# Designing a helical minibinder for a tetratricopeptide repeat protein

## The starting design and how it sits

The starting design is a 63-residue minibinder with two helices, both lying along a long helix of its target, a tetratricopeptide repeat protein from Pseudomonadota. All structures here are computed, and every effect described is a prediction drawn from them rather than a measurement.

Target: MRFAFIFLALTSFQSFSQDFESTESDILFLKIQELEQEIAELRNELETQAYLLEKLLNELESIGEESEAELTEEIVDEDIFRFEGINDSQSIDEVYDSAINALENDDLENAKRLLDFFLINFPDAERIPLVLFWLGEISFINGDIDDSFIYFLELVSNHEDHWRAPQSHKRLGDIYLSKDDLDNAKAKYNFVLKNYPNNSVSSIVLQILENME

Starting binder: SIRAILEEQLVLFERYRRRAERRLAEVGGGPDAAELRELLEIIDQQEAVARQLIARVDRMARR

Structure prediction before any mutation:
Amino acid sequence: MRFAFIFLALTSFQSFSQDFESTESDILFLKIQELEQEIAELRNELETQAYLLEKLLNELESIGEESEAELTEEIVDEDIFRFEGINDSQSIDEVYDSAINALENDDLENAKRLLDFFLINFPDAERIPLVLFWLGEISFINGDIDDSFIYFLELVSNHEDHWRAPQSHKRLGDIYLSKDDLDNAKAKYNFVLKNYPNNSVSSIVLQILENME
Amino acid sequence: SIRAILEEQLVLFERYRRRAERRLAEVGGGPDAAELRELLEIIDQQEAVARQLIARVDRMARR
Repeated sequence: MRFAFIFLALTSFQSFSQDFESTESDILFLKIQELEQEIAELRNELETQAYLLEKLLNELESIGEESEAELTEEIVDEDIFRFEGINDSQSIDEVYDSAINALENDDLENAKRLLDFFLINFPDAERIPLVLFWLGEISFINGDIDDSFIYFLELVSNHEDHWRAPQSHKRLGDIYLSKDDLDNAKAKYNFVLKNYPNNSVSSIVLQILENME
Repeated sequence: SIRAILEEQLVLFERYRRRAERRLAEVGGGPDAAELRELLEIIDQQEAVARQLIARVDRMARR
């Protein structure tokens, strides 16, 4: 029991030391952020469906049988659009989930292969910004700095309002810093602070800037 | 028809349930698991409402 407690402390110490190099820790942290974003999106979807259910109930109570056709026509158009999107999203979700599972298992090669497959086969999917983000991260970890820059630049240029844009801007700064381009690194970091002051990435960026002086 | 709209919502609820259950299995415990369980309860509640409305529409059609 005391020996097991000492091992837990040593394990925590080793994990803490290795986390300073941060490759595996960064992937886990980023996956947790994506999970929490998915939970928030699911809650928003359920709020929308709750509103639609309440609207349908009120229409049934207030309109009687002769007016059913008018309500049906309006709602059918919305549901057809949503139904079609859900079918596409389910197939795409399976490919994406396989790639993220590969990342969780530290299989960066397979994760990259699946994400490249995703880009080629589903170029119009909603998840494209997330795919670009992960390809950028994998490239950064592998030292493929020019590829990493291209992926993050495409994300912030073509998907500027995506919730991953702040982290992608920060990574562009990190890439400039890795090339010893301090002026462009600082410009990117200051852009993040100015445009995303409430994002958690801004706390990280502020620390980086303080160490650069 | 209203009935067709509600049946399509039941398909949506099944997709939401599968996603929530998959993520819950990955998380295991903690605050995120508690939130996923809450969402699963909300899905069940909304599905029950949709099924009640389908039954109501079917009763109205028999008149």

The binder covers a hydrophobic stripe running from target Leu35 to Leu60, with hydrogen bonds and salt bridges alongside. Each round changes the best design so far, and all changes are to binder residues.

## Along the target's long helix

Round 1. Is the L39V and L53F variant worth synthesizing for tighter binding?

Prediction: No, it probably binds far worse. On the second helix, binder Leu39 rests against target Leu42, Arg43 and Leu46, and binder Leu53 against target Leu57 and Leu60. The variant cannot be placed reliably on the target. Shortening one leucine and enlarging the other may spoil the fit, but their effects cannot be separated. Both leucines stay.

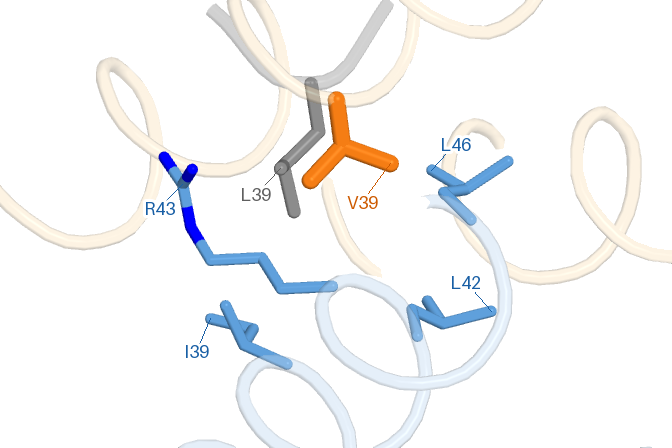
L39V beside target Ile39, Leu42, Arg43 and Leu46, with the old side chain gray, the new one orange and target residues blue. Here and below, any dashes link polar atoms that lie close in one sampled model; the text goes by what most predictions agree on, which may be fewer bonds.

Round 2. Does Q9W affect how the binder binds?

Prediction: It seems to, and binding weakens. Gln9, on the first helix, hydrogen-bonds to target Gln49 and touches target Leu53. Tryptophan keeps both and adds target Leu52 and Phe81, but binder Ile2, Ile5 and Leu6 each lose a hydrophobic partner. The large ring may gain contacts at its neighbors' expense. Gln9 stays.

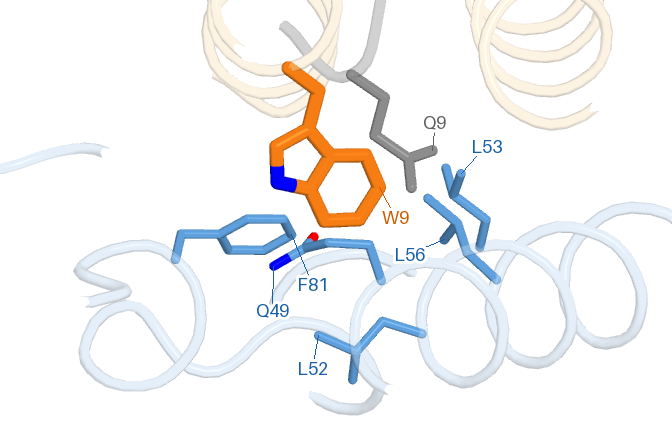
Q9W with target Gln49, Leu52, Leu53 and Phe81.

Round 3. What happens to binding with Q46K?

Prediction: It is roughly unchanged. Binder Gln46 hydrogen-bonds to the backbone of target Leu46 and lies against that residue, Gln49, Ala50 and Leu53. Lysine retains only Ala50 and Leu53, so the hydrogen bond appears dispensable here. The change is not kept.

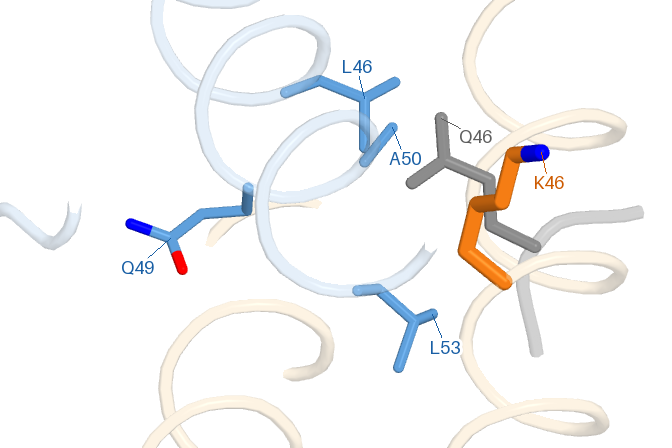
Q46K with target Leu46, Gln49, Ala50 and Leu53.

Round 4. How do Y16Q and Q45E look together?

Prediction: Promising, as binding improves. Binder Tyr16 covers target Leu42, Glu45 and Leu46 and hydrogen-bonds to that glutamate. Glutamine still touches Leu42 and bonds to both target Glu45 and Gln49, suggesting that an amide suits this polar border. Binder position 45 has no lasting contact before or after, but neither change is tested alone. Both are carried forward.

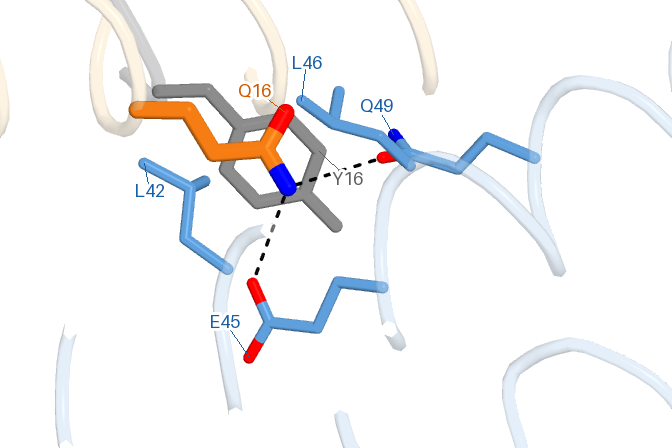
Y16Q with target Leu42, Glu45, Leu46 and Gln49.

## The edges of the interface

Round 5. Is L12Q with A20E worth making?

Prediction: No, it probably binds worse. Binder Leu12 contacts target Phe83 and Ile86, while glutamine reaches only Phe83. Binder Glu20 meets target Leu42, which alanine only grazes. Placing polar groups against hydrophobic partners may be the cost at either site. Neither change is kept.

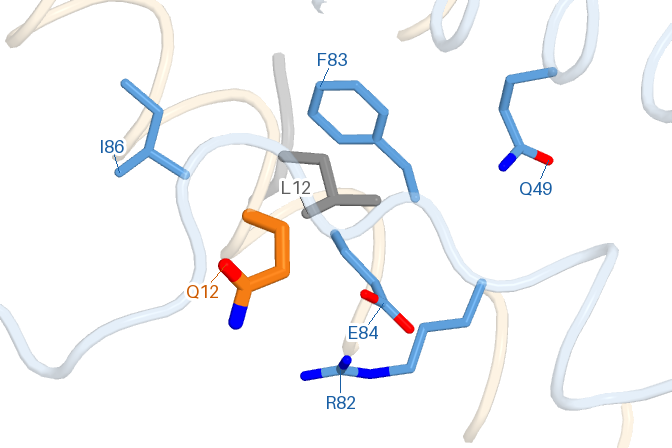
L12Q with target Gln49, Phe83 and Ile86.

Round 6. Does R3Y make a difference to binding?

Prediction: It doesn't appear to. Near the binder's N-terminus, neither arginine nor tyrosine holds a contact with the target, which fits the neutral result. Arg3 stays.

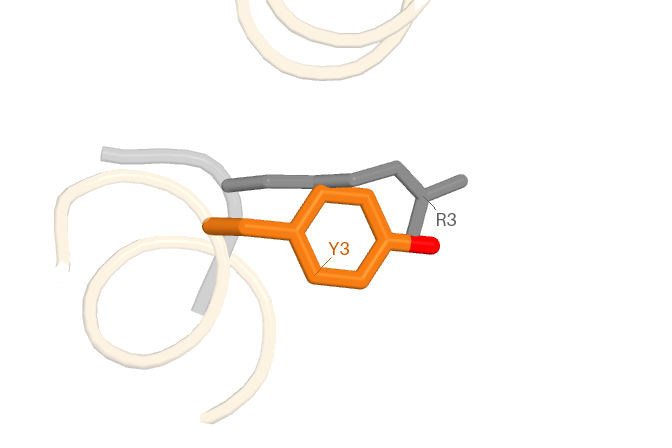
R3Y, with no target residue close enough to draw.

Round 7. What happens if we go with D32Y?

Prediction: Binding improves. Asp32, at the start of the binder's second helix, touches target Leu35 and Ile39 but puts a negative charge near target Glu36. Tyrosine lies against all three and hydrogen-bonds to Glu36. Trading repulsion for a hydrogen bond plausibly explains the gain. Tyr32 joins the best design so far.

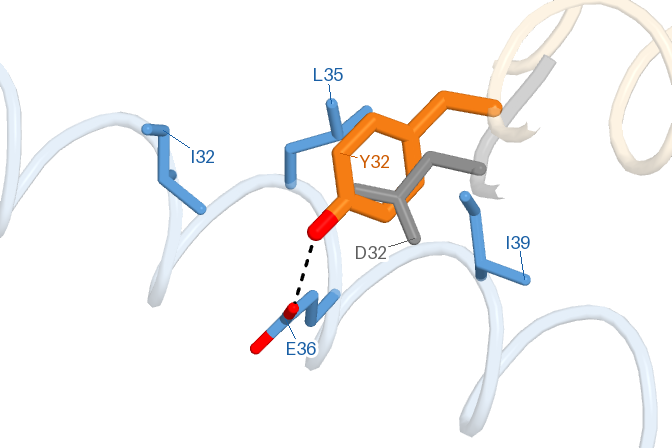
D32Y with target Leu35, Glu36 and Ile39.

Round 8. How does M60R look for binding?

Prediction: Unremarkable, with binding about the same. Met60, near the binder's C-terminus, touches target Ile63. Arginine only brushes target Leu60, Glu65, Glu66 and Glu68, forming no salt bridge despite the nearby acids. Met60 stays.

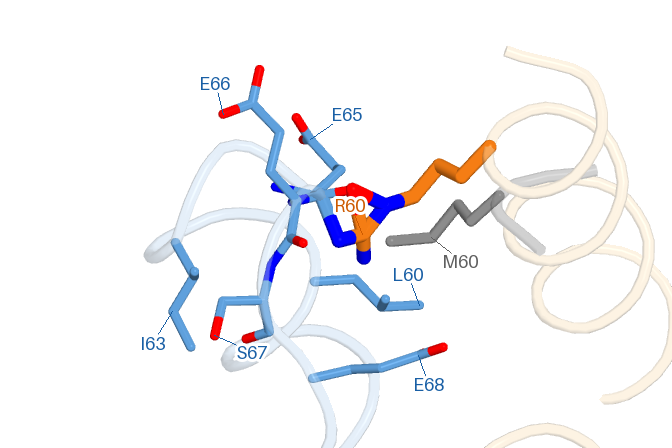
M60R with target Leu60, Ile63, Glu65, Glu66 and Glu68.

## Around target Leu46 and Gln49

Round 9. Is F13N worth synthesizing?

Prediction: No, weaker binding is expected. Binder Phe13 presses against target Leu46 and Gln49, which the smaller, polar asparagine hardly reaches. The binder shifts, and its Arg22 and Arg23 lose salt bridges to target Asp97 and Glu34. The ring probably helps seat the first helix, and it stays.

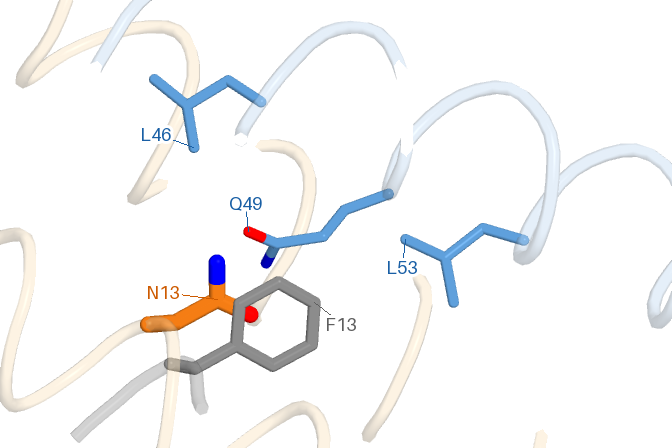
F13N with target Leu46, Gln49 and Leu53.

Round 10. Do Q9K and E35F together affect binding?

Prediction: They seem to, and binding weakens sharply. Lysine gives up binder Gln9's hydrogen bond to target Gln49 and bonds instead to the backbone of target Phe81 and Phe83. Binder position 35 leaves target Ile39 for target Phe13. The binder moves, losing its Phe13 contact with target Leu46 and its Gln16 bond to target Gln49. Either change could be pulling it off the long helix, and both are dropped.

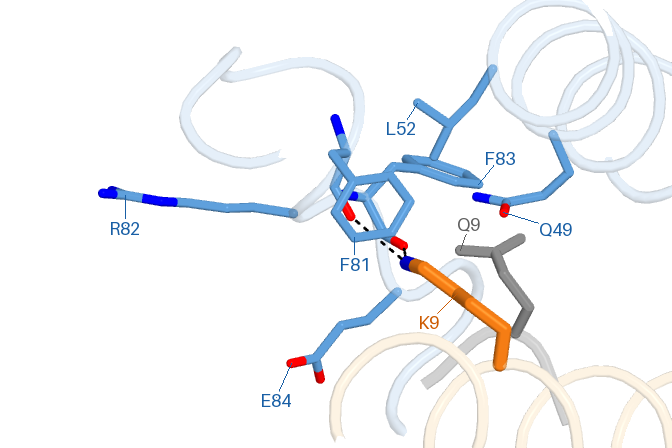
Q9K with target Gln49, Leu52, Phe81 and Phe83.

Round 11. What does I43L do to binding?

Prediction: Binding gets weaker. Both isoleucine and leucine at this second-helix position touch target Leu46, and the contacts do not explain the loss. Binder Ile43 stays.

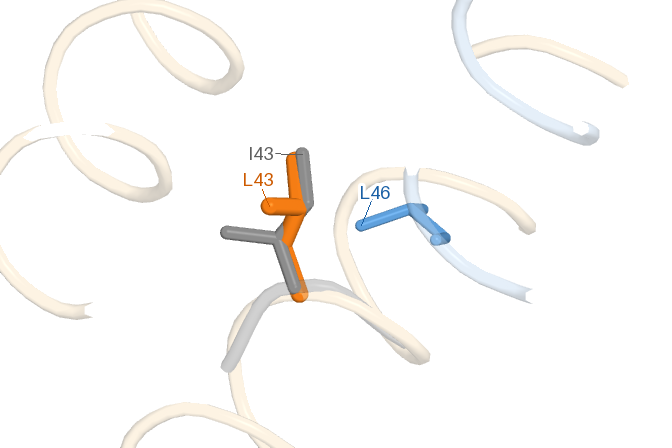
I43L beside target Leu46, with the old binder laid onto the new pose.

## The flanks of the binder's helices

Round 12. How does V11F look?

Prediction: Unremarkable, with little effect on binding. Binder Val11 touches target Ile86, and phenylalanine does the same without finding another partner. Val11 stays.

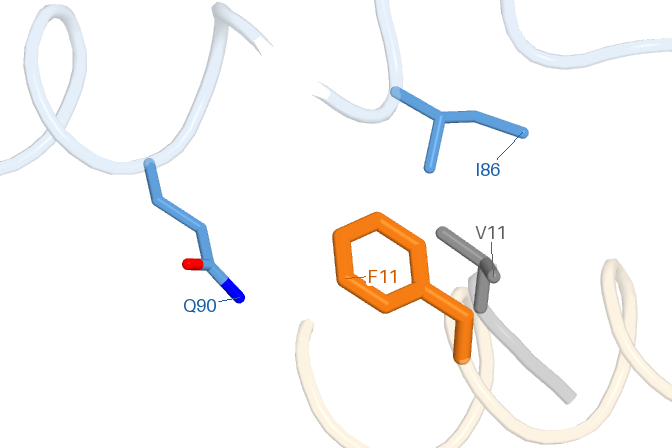
V11F with target Ile86 and Gln90.

Round 13. Is Q52F worth making for tighter binding?

Prediction: Yes, it likely binds far better. Binder Gln52 has no stable partner, whereas phenylalanine nestles among target Leu57, Leu103, Asp106, Leu108 and Ile141. The ring appears to fill a mostly hydrophobic pocket between the long helix and a second region of the target. The binder shifts, giving up the salt bridges from its Arg22 to target Asp97 and its Arg23 to target Glu34, while its Arg19 gains one to target Glu41. Phe52 is carried forward.

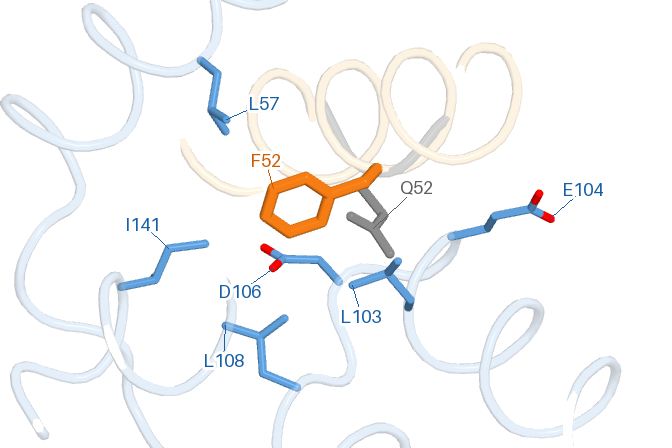
Q52F with target Leu57, Leu103, Asp106, Leu108 and Ile141, with the old binder laid onto the new pose.

Round 14. Do V49F and R51Y alter binding?

Prediction: They seem to, with a large loss. Binder Val49 sits against target Leu53 and Trp134, and phenylalanine adds target Leu57. Binder position 51 touches target Glu104 either way, but tyrosine lacks arginine's complementary charge. Binder Phe13 and Gln46 both lose target Leu53. Crowding at 49 is plausible, though the changes are not tested apart. Neither is kept.

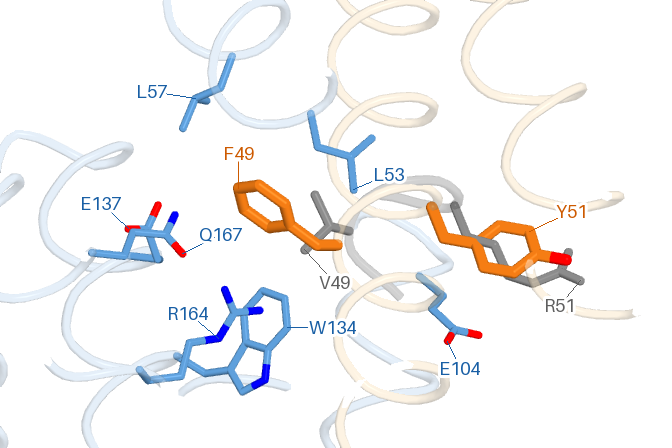
V49F and R51Y with target Leu53, Leu57, Glu104 and Trp134.

## The binder's inner face

Round 15. What happens with L39A and A55G?

Prediction: Binding gets weaker. Binder Leu39 now spans target Ile39, Leu42 and Arg43, but alanine reaches only Leu42. Glycine loses binder Ala55's contacts with target Asn105 and Asp106 and may loosen the helix. Binder Arg19 also loses its salt bridges to target Glu38 and Glu41. Either truncation could be responsible, and both are dropped.

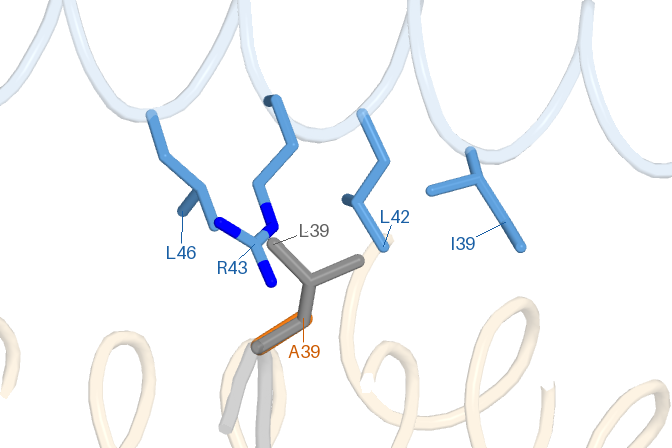
L39A with target Ile39, Leu42, Arg43 and Leu46.

Round 16. How does F52Y with R59Q look?

Prediction: Poor, as binding deteriorates. Binder Tyr52 has the same partners as phenylalanine but brings a hydroxyl to a largely nonpolar site. Glutamine loses binder Arg59's salt bridge and backbone hydrogen bond to target Asp106. The cost could come from either, so Phe52 and Arg59 both stay.

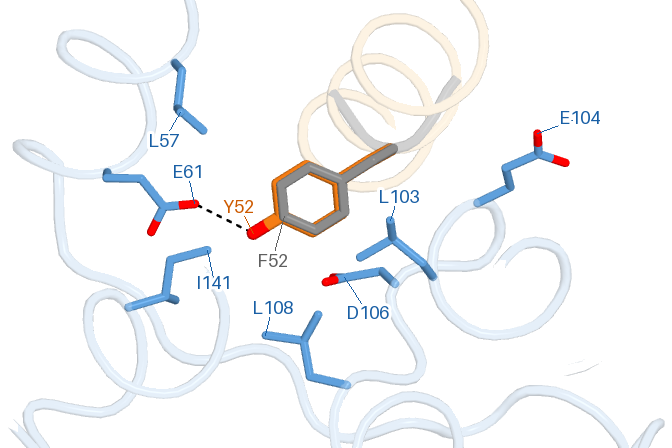
F52Y with target Leu57, Leu103, Asp106, Leu108 and Ile141.

Round 17. Is E35R with A48N worth synthesizing?

Prediction: Probably not, since binding looks unchanged. Binder Glu35 pairs with target Arg43, while arginine pairs with target Glu36, and both touch target Ile39. Binder position 48 trades target Glu104 for Ile100. One salt bridge may simply stand in for the other. Neither change is kept.

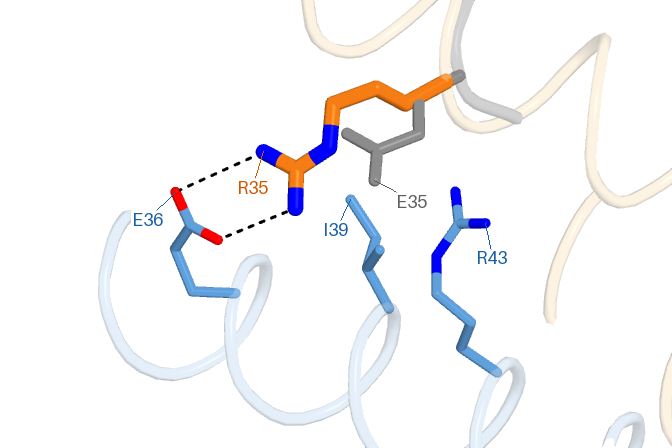
E35R with target Glu36, Ile39 and Arg43.

Round 18. Do Q16L and F52I affect binding?

Prediction: They seem to, and binding weakens. Leucine touches target Leu42, Glu45 and Leu46 but cannot make binder Gln16's two hydrogen bonds. Binder Ile52 keeps target Leu103 and adds Glu104 and Trp134, yet loses Leu57, Asp106, Leu108 and Ile141. Lost polar bonds, a less well filled pocket or both could account for the result. Neither change is kept.

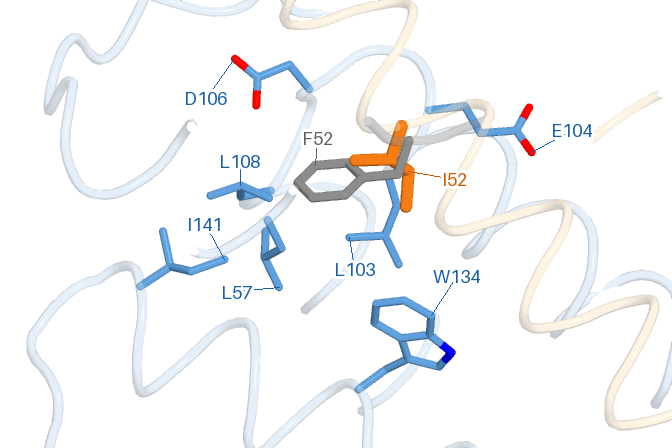
F52I with target Leu57, Leu103, Leu108, Trp134 and Ile141.

## What this target wants from a binder

The best design overall comes from round 13 and carries Y16Q, D32Y, Q45E and Q52F. It is predicted to bind far better than the starting design, with a confidently modelled interface.

Final binder: SIRAILEEQLVLFERQRRRAERRLAEVGGGPYAAELRELLEIIDEQEAVARFLIARVDRMARR

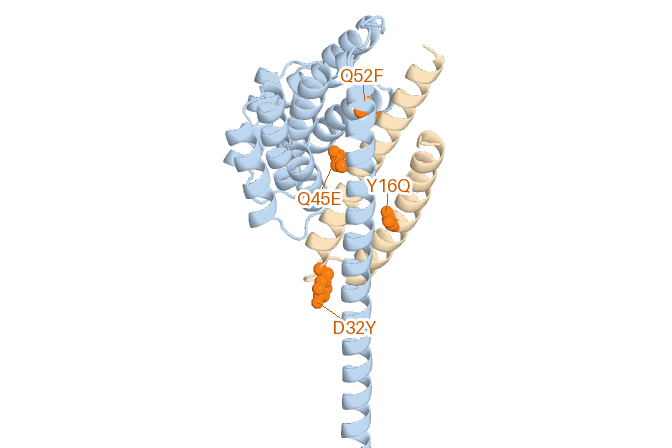
The final complex, with the target pale blue, the binder pale orange and side chains that differ from the start shown as orange spheres.

The predictions favor a binder that covers the long helix's hydrophobic stripe and also reaches the pocket lined by target Leu57, Leu103, Leu108 and Ile141. Phenylalanine at binder position 52 fills that pocket and gives the largest predicted gain. Along the stripe, they favor keeping the binder's hydrophobic Phe13 and Ile43 and, on evidence from paired changes, Leu39, Val49 and Leu53.

At the borders, the models favor polar side chains with definite partners. Binder Tyr32 bonds to target Glu36, Gln9 to target Gln49, and Gln16 to target Glu45 and Gln49. In the final pose, binder Glu45 bonds to target Tyr96 and Trp134, Arg19 meets target Glu38, Glu41 and Glu45, and Arg59 pairs with target Asp106, though their individual contributions are untested.

The predictions argue against an acidic residue at binder position 32, tryptophan at 9, a small polar residue at 13 and leucine at 43. Paired changes also suggest caution about shrinking Leu39, enlarging Val49 or Leu53, or replacing Phe52. The substitutions tried at binder positions 3, 11, 46 and 60 offer no predicted benefit.